How does a small helical binder grip a surface where greasy side chains sit right beside charged ones? It has to cover the first kind without stranding the second away from water. That is the problem on this putative pre-16S rRNA nuclease from Bacillota. Every structure and binding effect here is a prediction, not a measurement.

Target sequence: MKILAVDLGDTRTGLAVSDDSEFLASPVCIITERNKDVLLEKITDQAKQLGVCALVMGYPRNMDGSAGPRAQLCAQFAERLKESTGLPVTLWDERCTTVVATGYLNTTNVRGKKRKAVMDAAAASIILQDYLDYRRNQNR

Starting 72-residue minibinder: DDEEDEVFFFMFQYHAARLRRLIREYRRQGGRSPRLARDIRRILRYLARQARERGSPRARRLFREVVRFLAQ

Structure prediction before any mutation:
């Protein structure tokens, strides 16, 4: 069964999808959209086209664990997405995602400003892969 | 577009690095873990498919490096 990841942004929202085995995350697209009602429709359409059974959404907690205004917006959007798709939506903590991605990138030659832009654009895929790895370890 | 291509290549590198770590762990365990062998095969199949379908020269080069690492 497939899982869709959503990295909500003000203007640019990243999507990633798992394989049928829930093992590998792959990027889907970046949606450029500021209107959250239209964005919701576009994500719902992608979820239907891909045949996903669940969604995961990044949840940007502060490093002390508290939920700031950005996290609250993500939680509100997650509830709307659950209603629109009829599917479960899990909020996933992003606090260590950049550290993991940085570790993998240190084995490559991507450097500087390009490195940060690529990591930001790949965020949905990294969030999803982190979530999939966690689930596999819990289901032992 | 160029950004989407960079994201795909980033994730290709990301999974290639994951694969190298799994191969090292598989060898450290004496080549006896069926789960690690299965996971290695899944990532290899994914990378091979992406290298073929995307056609990127840099992705194909990285895939060949991964195959050489596996053959060690």
């Amino acid at each position: 069964m497939k899982i869709l990841a959503v990295d909500l942004g003000d203007t640019r929202t990243g999507l990633a999808v798992s394989d049928d085995s829930e093992f590998l995350a792959s990027p889907v697209c970046i949606i450029t959209e500021r209107n959250k009602d239209v964005l919701l429709e576009k994500i719902t359409d992608q979820a239907k086209q891909l045949g996903v059974c669940a969604l995961v959404m990044g949840y940007p907690r502060n490093m002390d664990g508290s939920a700031g205004p950005r996290a609250q917006l993500c939680a509100q959007f997650a509830e709307r997405l659950k209603e629109s798709t009829g599917l479960p939506v899990t909020l996933w903590d992003e606090r260590c995602t950049t550290v993991v991605a940085t570790g993998y990138l240190n084995t490559t030659n991507v450097r500087g400003k390009k490195r940060k832009a690529v990591m930001d654009a790949a965020a949905a895929s990294i969030i999803l892969q982190d979530y999939l790895d966690y689930r596999r370890n819990q289901n032992r | 577009d160029d950004e989407e291509d960079e994201v795909f290549f980033f994730m290709f590198q990301y999974h290639a690095a994951r694969l190298r770590r799994l191969i090292r762990e598989y060898r450290r365990q004496g080549g006896r873990s069926p789960r690690l062998a299965r996971d290695i095969r899944r990532i290899l199949r994914y990378l091979a498919r992406q290298a073929r379908e995307r056609g990127s020269p840099r992705a194909r080069r990285l895939f060949r490096e991964v195959v050489r690492f596996l053959a060690q």

The binder's first helix lies against the target helices carrying Y104 and A122, while its second covers the target loop at F23 and L24. Each design is compared with the parent sequence, meaning the best so far, and its swaps carry forward only if it does better.

## Design 1: E3A/H15Y

Q: Is binding diminished in the E3A/H15Y variant?

A: Yes, it is predicted to be diminished. In the first helix, A3 gives up a salt bridge to target R12 and contact with A121. Y15 keeps histidine's contacts and adds a hydrogen bond to target Q129. The lost bridge may matter, but neither swap is tested alone.

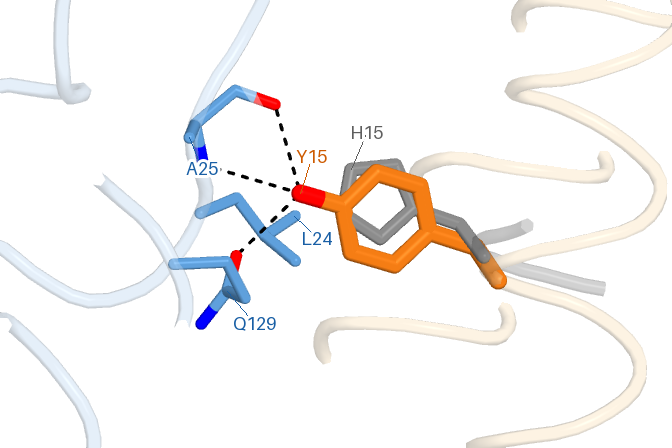
H15Y, with the old side chain gray, the new one orange, and target L24, A25 and Q129 blue. These views use one predicted model apiece and draw its polar contacts as dashes; the text goes by what most predictions agree on, which may be fewer bonds.

## Design 2: H15F/D39V/I43V

Q: Would H15F/D39V/I43V hurt how this binder sticks?

A: Yes, it's predicted to hurt. Position 15 loses its hydrogen bond to the target's A25 backbone. In the second helix, both valines still touch target F23, but V39 cannot replace the salt bridge to R136. Losing these polar links plausibly explains the drop.

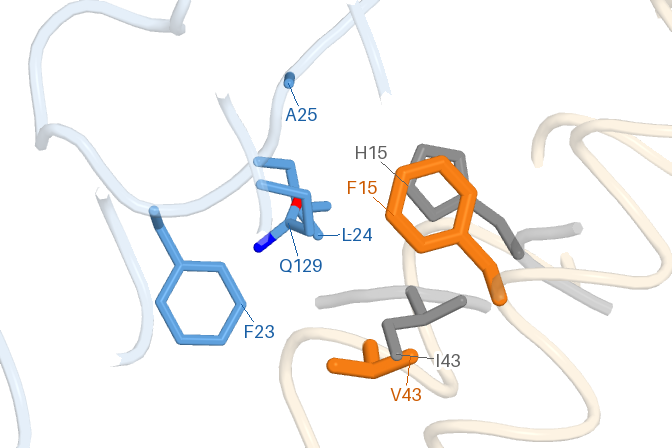
H15F and I43V with target F23, L24, A25 and Q129.

## Design 3: Q13N/A17L

Q: Does Q13N/A17L retain, exceed or fall short of the parent sequence's binding?

A: It is expected to retain it. The shorter N13 lets go of target T108, while L17 rests against target Y104 as alanine does. Extra bulk there brings no evident reward.

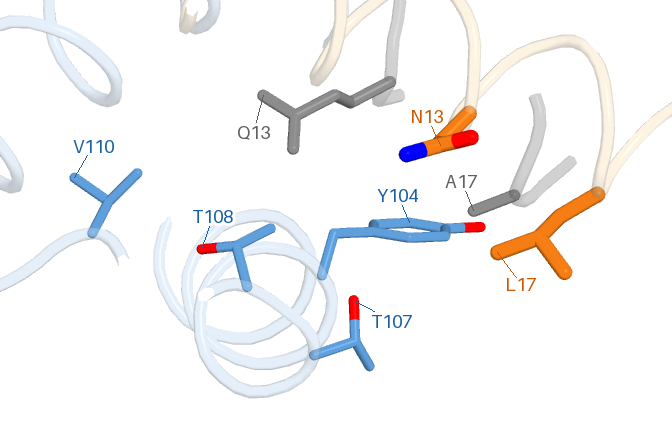
Q13N and A17L near target Y104, T107 and T108.

## Design 4: V7Y

Q: What is the impact of V7Y on binding strength?

A: Predicted strength decreases. Tyrosine meets the same target residues as valine, P27, A121 and A122, and binder E6 loses some contact with target K114. A large ring probably fits poorly where the helix approaches the target so closely.

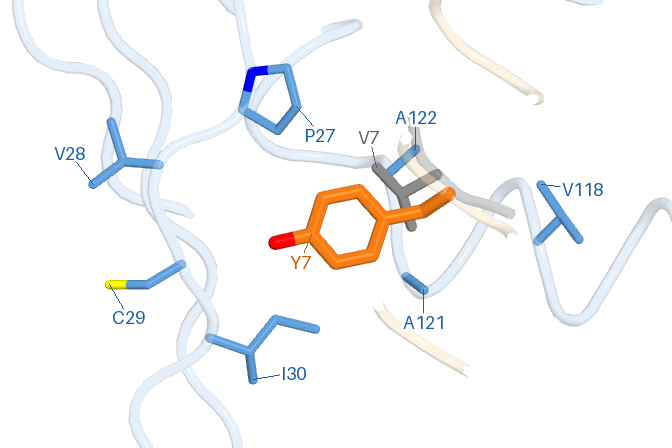
V7Y facing target P27, A121 and A122.

## Design 5: F8M

Q: What happens to binding when the binder carries F8M?

A: It probably stays level in the model. Flexible methionine settles onto target P27, which phenylalanine only grazes. Contacts with target K114 and T108 disappear elsewhere, perhaps cancelling the gain.

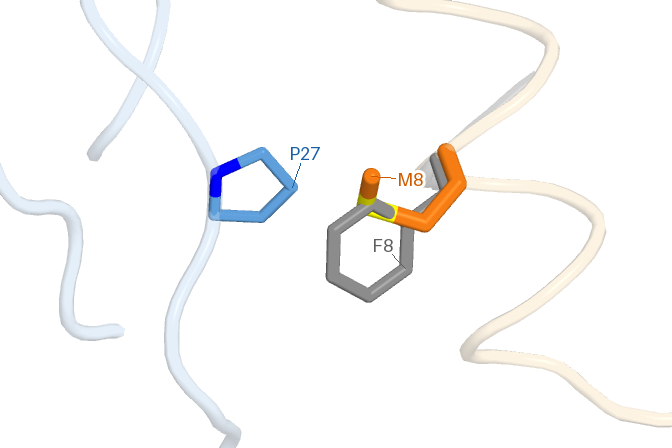
F8M beside target P27.

## Design 6: E4D/M11F/H15F

Q: Is binding diminished with E4D/M11F/H15F?

A: Yes, predicted binding falls sharply. No reliable bound arrangement emerges, so the new contacts are unknown. In the parent sequence, M11 lies against target P27 and S125, and H15 bonds to the target backbone. Phenylalanine could crowd the first site and cannot donate a side-chain hydrogen bond at the second.

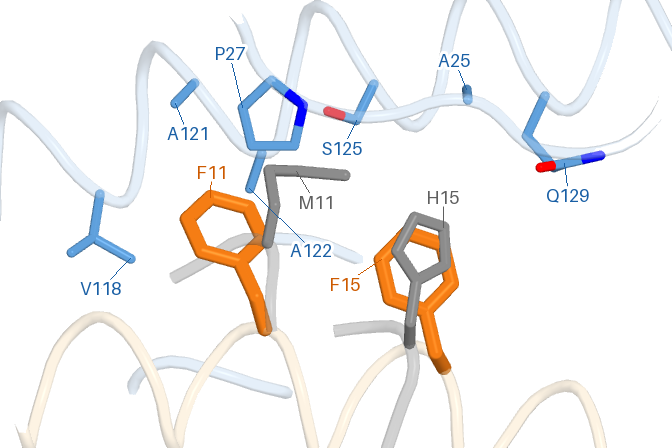
M11F and H15F near target A25, P27, S125 and Q129.

## Design 7: E4D/F10L/R35G

Q: Would E4D/F10L/R35G loosen the binder's hold?

A: No, the prediction is for no real effect. Leucine keeps F10's hold on target L105 and A122, though not on V118, M119 or I126. G35 removes a positive charge near target R136 and R140, and D4 makes no lasting contact. A smaller hydrophobic residue at position 10 seems tolerable in this company.

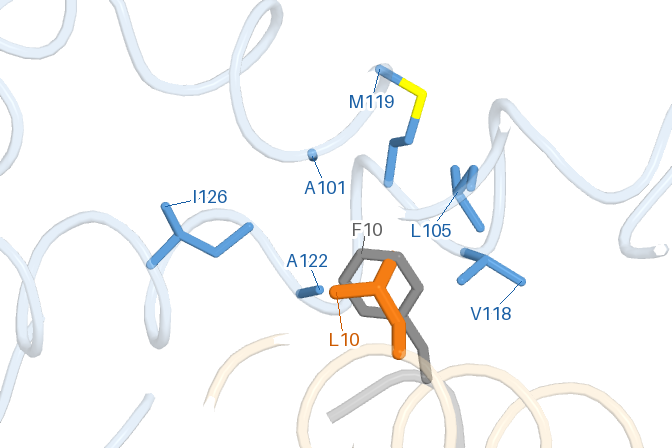
F10L among target L105, V118, M119, A122 and I126.

## Design 8: R35E

Q: Does R35E match, beat or trail the parent sequence?

A: It matches it in computed binding. The swap removes the like-charge encounter with target R136 and R140, but glutamate only brushes R140 and forms no salt bridge. Water may screen charges at this edge.

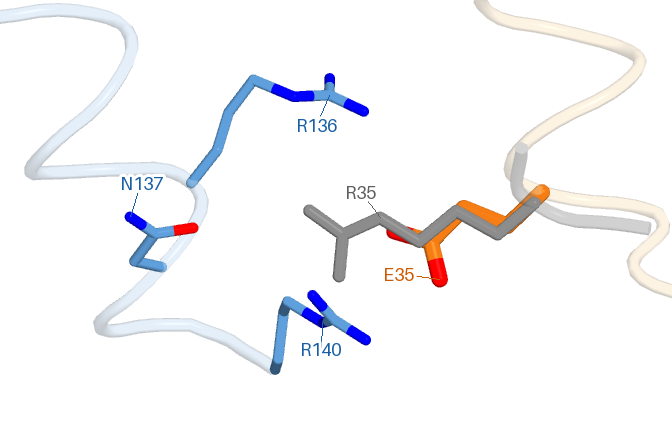
R35E near target R136, N137 and R140.

## Design 9: E4S

Q: How does E4S affect binding strength?

A: Modelled strength is unaffected. E4 only skims the target strand at C29 and I30, and serine makes no stable contact, so there is apparently little to lose.

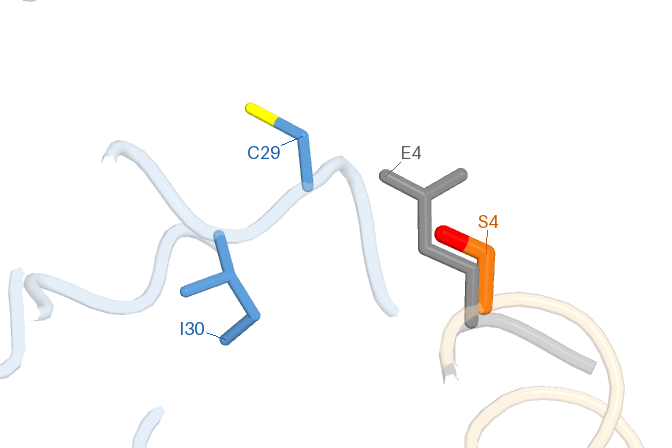
E4S beside target C29 and I30.

## Design 10: E4F/Y14L

Q: What happens to binding with E4F/Y14L?

A: It is predicted to improve, and both swaps enter the parent sequence. F4 lies across target P27, V28 and C29, turning a marginal position into a hydrophobic contact. L14 keeps tyrosine's contact with target Y104 but drops Q129, while binder F10 gains target Y104 and T108. Either swap, or both, could be responsible.

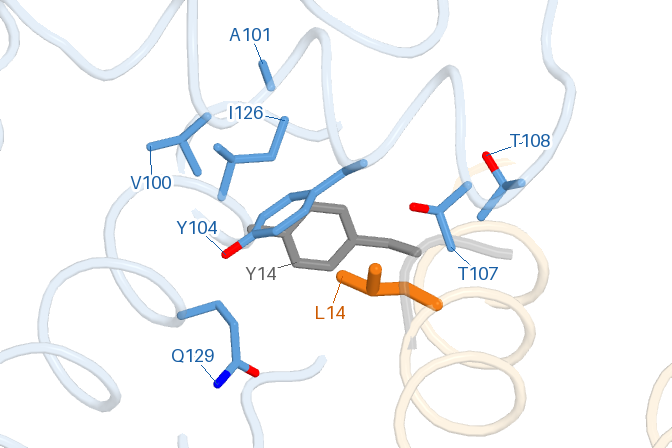
Y14L near target Y104, T108 and Q129.

## Design 11: F4Y/F10R/R54M

Q: Is binding diminished in the F4Y/F10R/R54M variant?

A: Yes, greatly, according to the prediction, which yields no trustworthy placement. In the parent sequence, F10 nestles among target L105, V118, A122 and I126, where burying a charge would likely be costly. However, F4's strand contact and R54's hydrogen bond to the target's P27 backbone are also at stake.

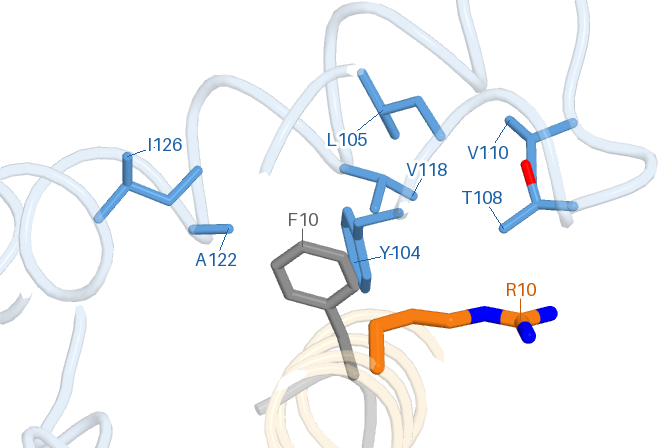
F10R among target L105, V118, A122 and I126.

## Design 12: E3S/F10Q/A17L

Q: Would E3S/F10Q/A17L hurt how the binder sticks?

A: Yes, it's predicted to hurt badly. Q10 hardly reaches the hydrophobic pocket that phenylalanine fills, S3 loses the salt bridge to target R12, and L17 finds no steady partner. A polar residue at position 10 is again a suspect, though not an isolated one.

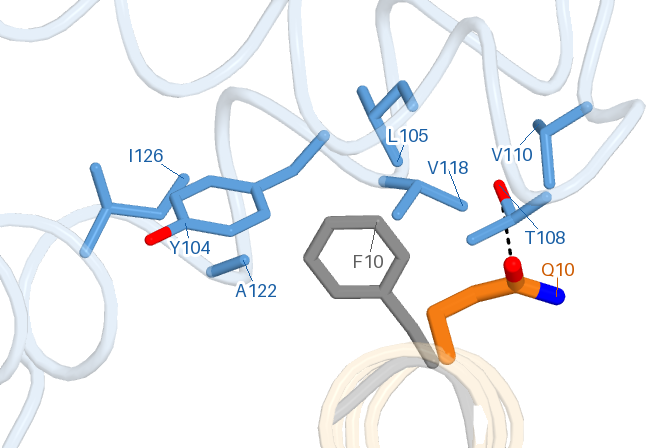
F10Q near target L105, T108, V110 and V118.

## Design 13: E6D/A17M

Q: Does E6D/A17M retain, exceed or fall short of the parent sequence's binding?

A: It is computed to fall short. D6 preserves the salt bridge to target K114, and M17 makes fuller contact with target T107 than alanine does. These contacts do not explain the decline.

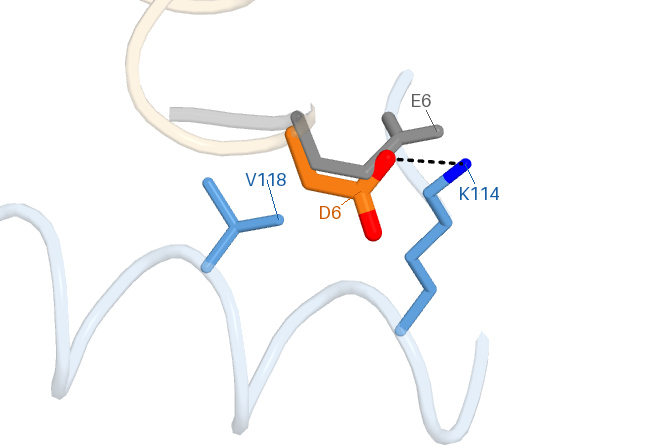
E6D beside target K114 and V118.

## Design 14: R35N

Q: What is the impact of R35N on binding strength?

A: Predicted strength is unchanged. Arginine sits against the like-charged target R140, whereas asparagine touches nothing consistently. As with glycine and glutamate, this position appears to matter little.

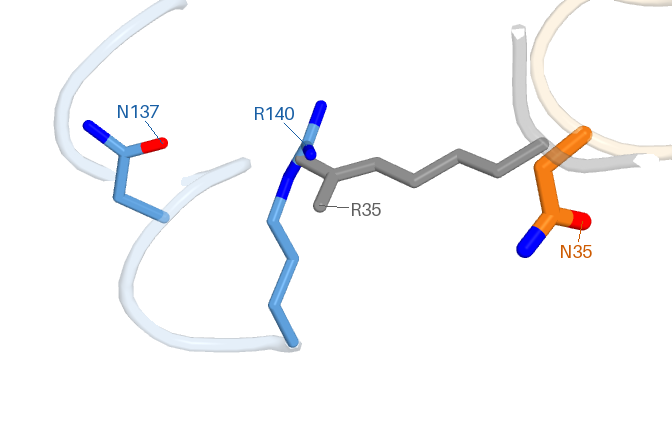
R35N near target N137 and R140.

## Design 15: E6Q

Q: What happens to binding when the binder carries E6Q?

A: It is expected to stay level. Neutral glutamine forfeits the salt bridge to target K114, while binder R42 gains a hydrogen bond to target S21. The bridge looks dispensable, as exposed ion pairs often are.

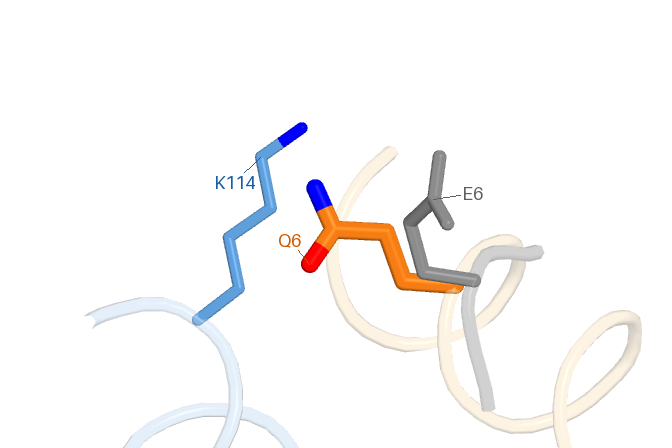
E6Q beside target K114.

## Design 16: M11T

Q: Is binding diminished with M11T?

A: Yes, the predicted loss is large. Methionine spans target A25, P27 and S125, linking a strand to a helix, while short, branched threonine reaches only P27. This lone swap suggests that the site needs a long, flexible, nonpolar side chain.

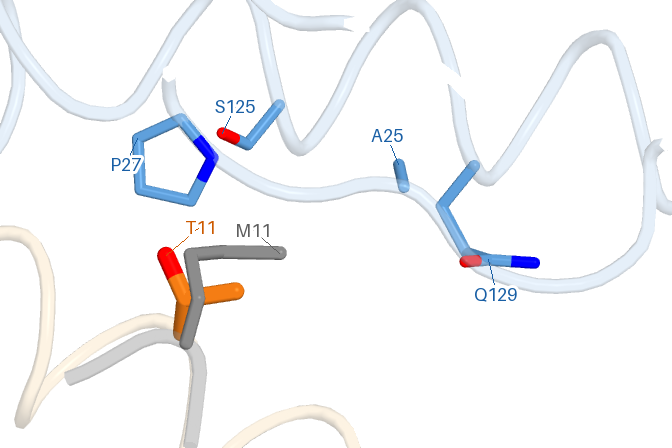
M11T among target A25, P27, S125 and Q129.

## Design 17: R42H

Q: Would R42H weaken the binder's hold?

A: No, it's actually predicted to help, and it joins the parent sequence. This second-helix histidine stays on target F23, trades contact with S21 for a hydrogen bond to D19, and removes a positive charge near R136. Both the new bond and the eased repulsion may contribute.

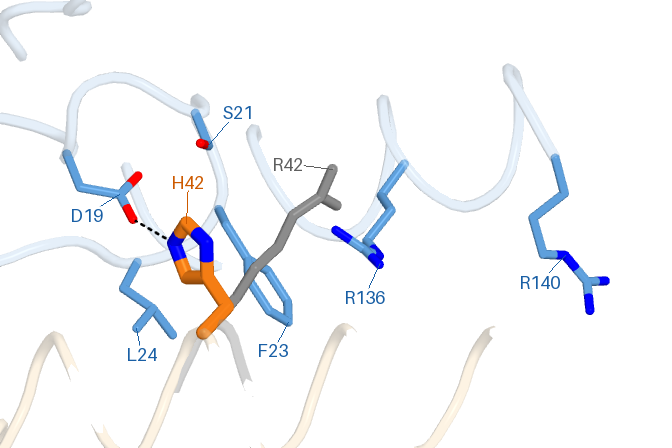
R42H near target D19, S21, F23 and R136.

## Design 18: Y46H/Q50E

Q: Does Y46H/Q50E match, beat or trail the parent sequence?

A: It matches it in modelled binding. H46 loses tyrosine's contact with target D19 but still touches L24 and hydrogen bonds to S26, so either polar ring seems serviceable. Position 50 scarcely meets the target before or after.

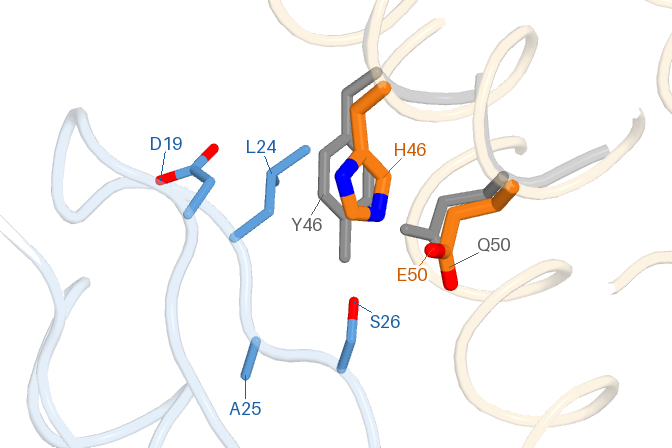
Y46H and Q50E near target D19, L24 and S26.

## Design 19: E6M/V7A/Q13R

Q: What happens to binding with E6M/V7A/Q13R?

A: It is predicted to improve, and all three swaps are kept. M6 exchanges the bridge to target K114 for nonpolar contact with A117, V118 and A121. A7 keeps valine's partners with less bulk, and R13 stays on target T108. Added hydrophobic coverage and a closer fit are plausible causes, but no swap can be credited alone.

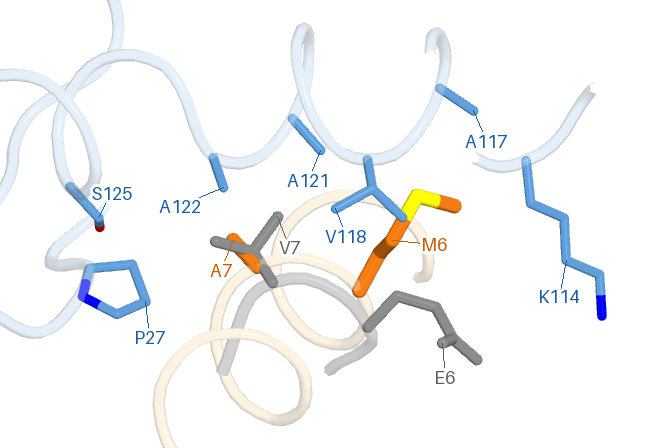
E6M and V7A near target P27, A117, V118, A121 and A122.

## What this target wants

The best design carries E4F/E6M/V7A/Q13R/Y14L/R42H and is predicted to bind far better than the start, with a confidently modelled interface.

Final sequence: DDEFDMAFFFMFRLHAARLRRLIREYRRQGGRSPRLARDIRHILRYLARQARERGSPRARRLFREVVRFLAQ

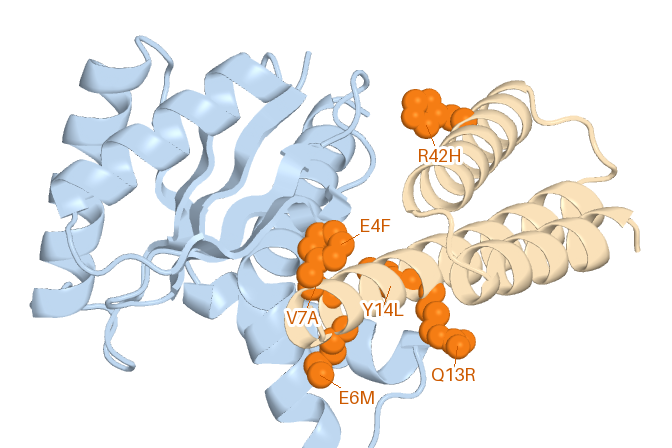
The final complex, with the target pale blue, the binder pale orange and side chains that differ from the start as orange spheres.

The predictions favor a hydrophobic stripe along the binder's first helix. At its core, F10 fills the pocket around target L105 and A122, and flexible M11 reaches from target P27 to S125. Position 7 does best small. An aromatic at 4, methionine at 6 and leucine at 14 extend the stripe, though each is supported only in combination.

Around that core, the predictions favor keeping polar links from binder E3 to target R12, H15 to the target's A25 backbone, and D39 to target R136. On the second helix they favor histidine at 42, beside target D19 and F23, and accept either tested polar ring at 46. Position 35 is forgiving. They argue against polar or charged residues at 10, a short side chain at 11, a bulky ring at 7, and stripping away several polar links at once.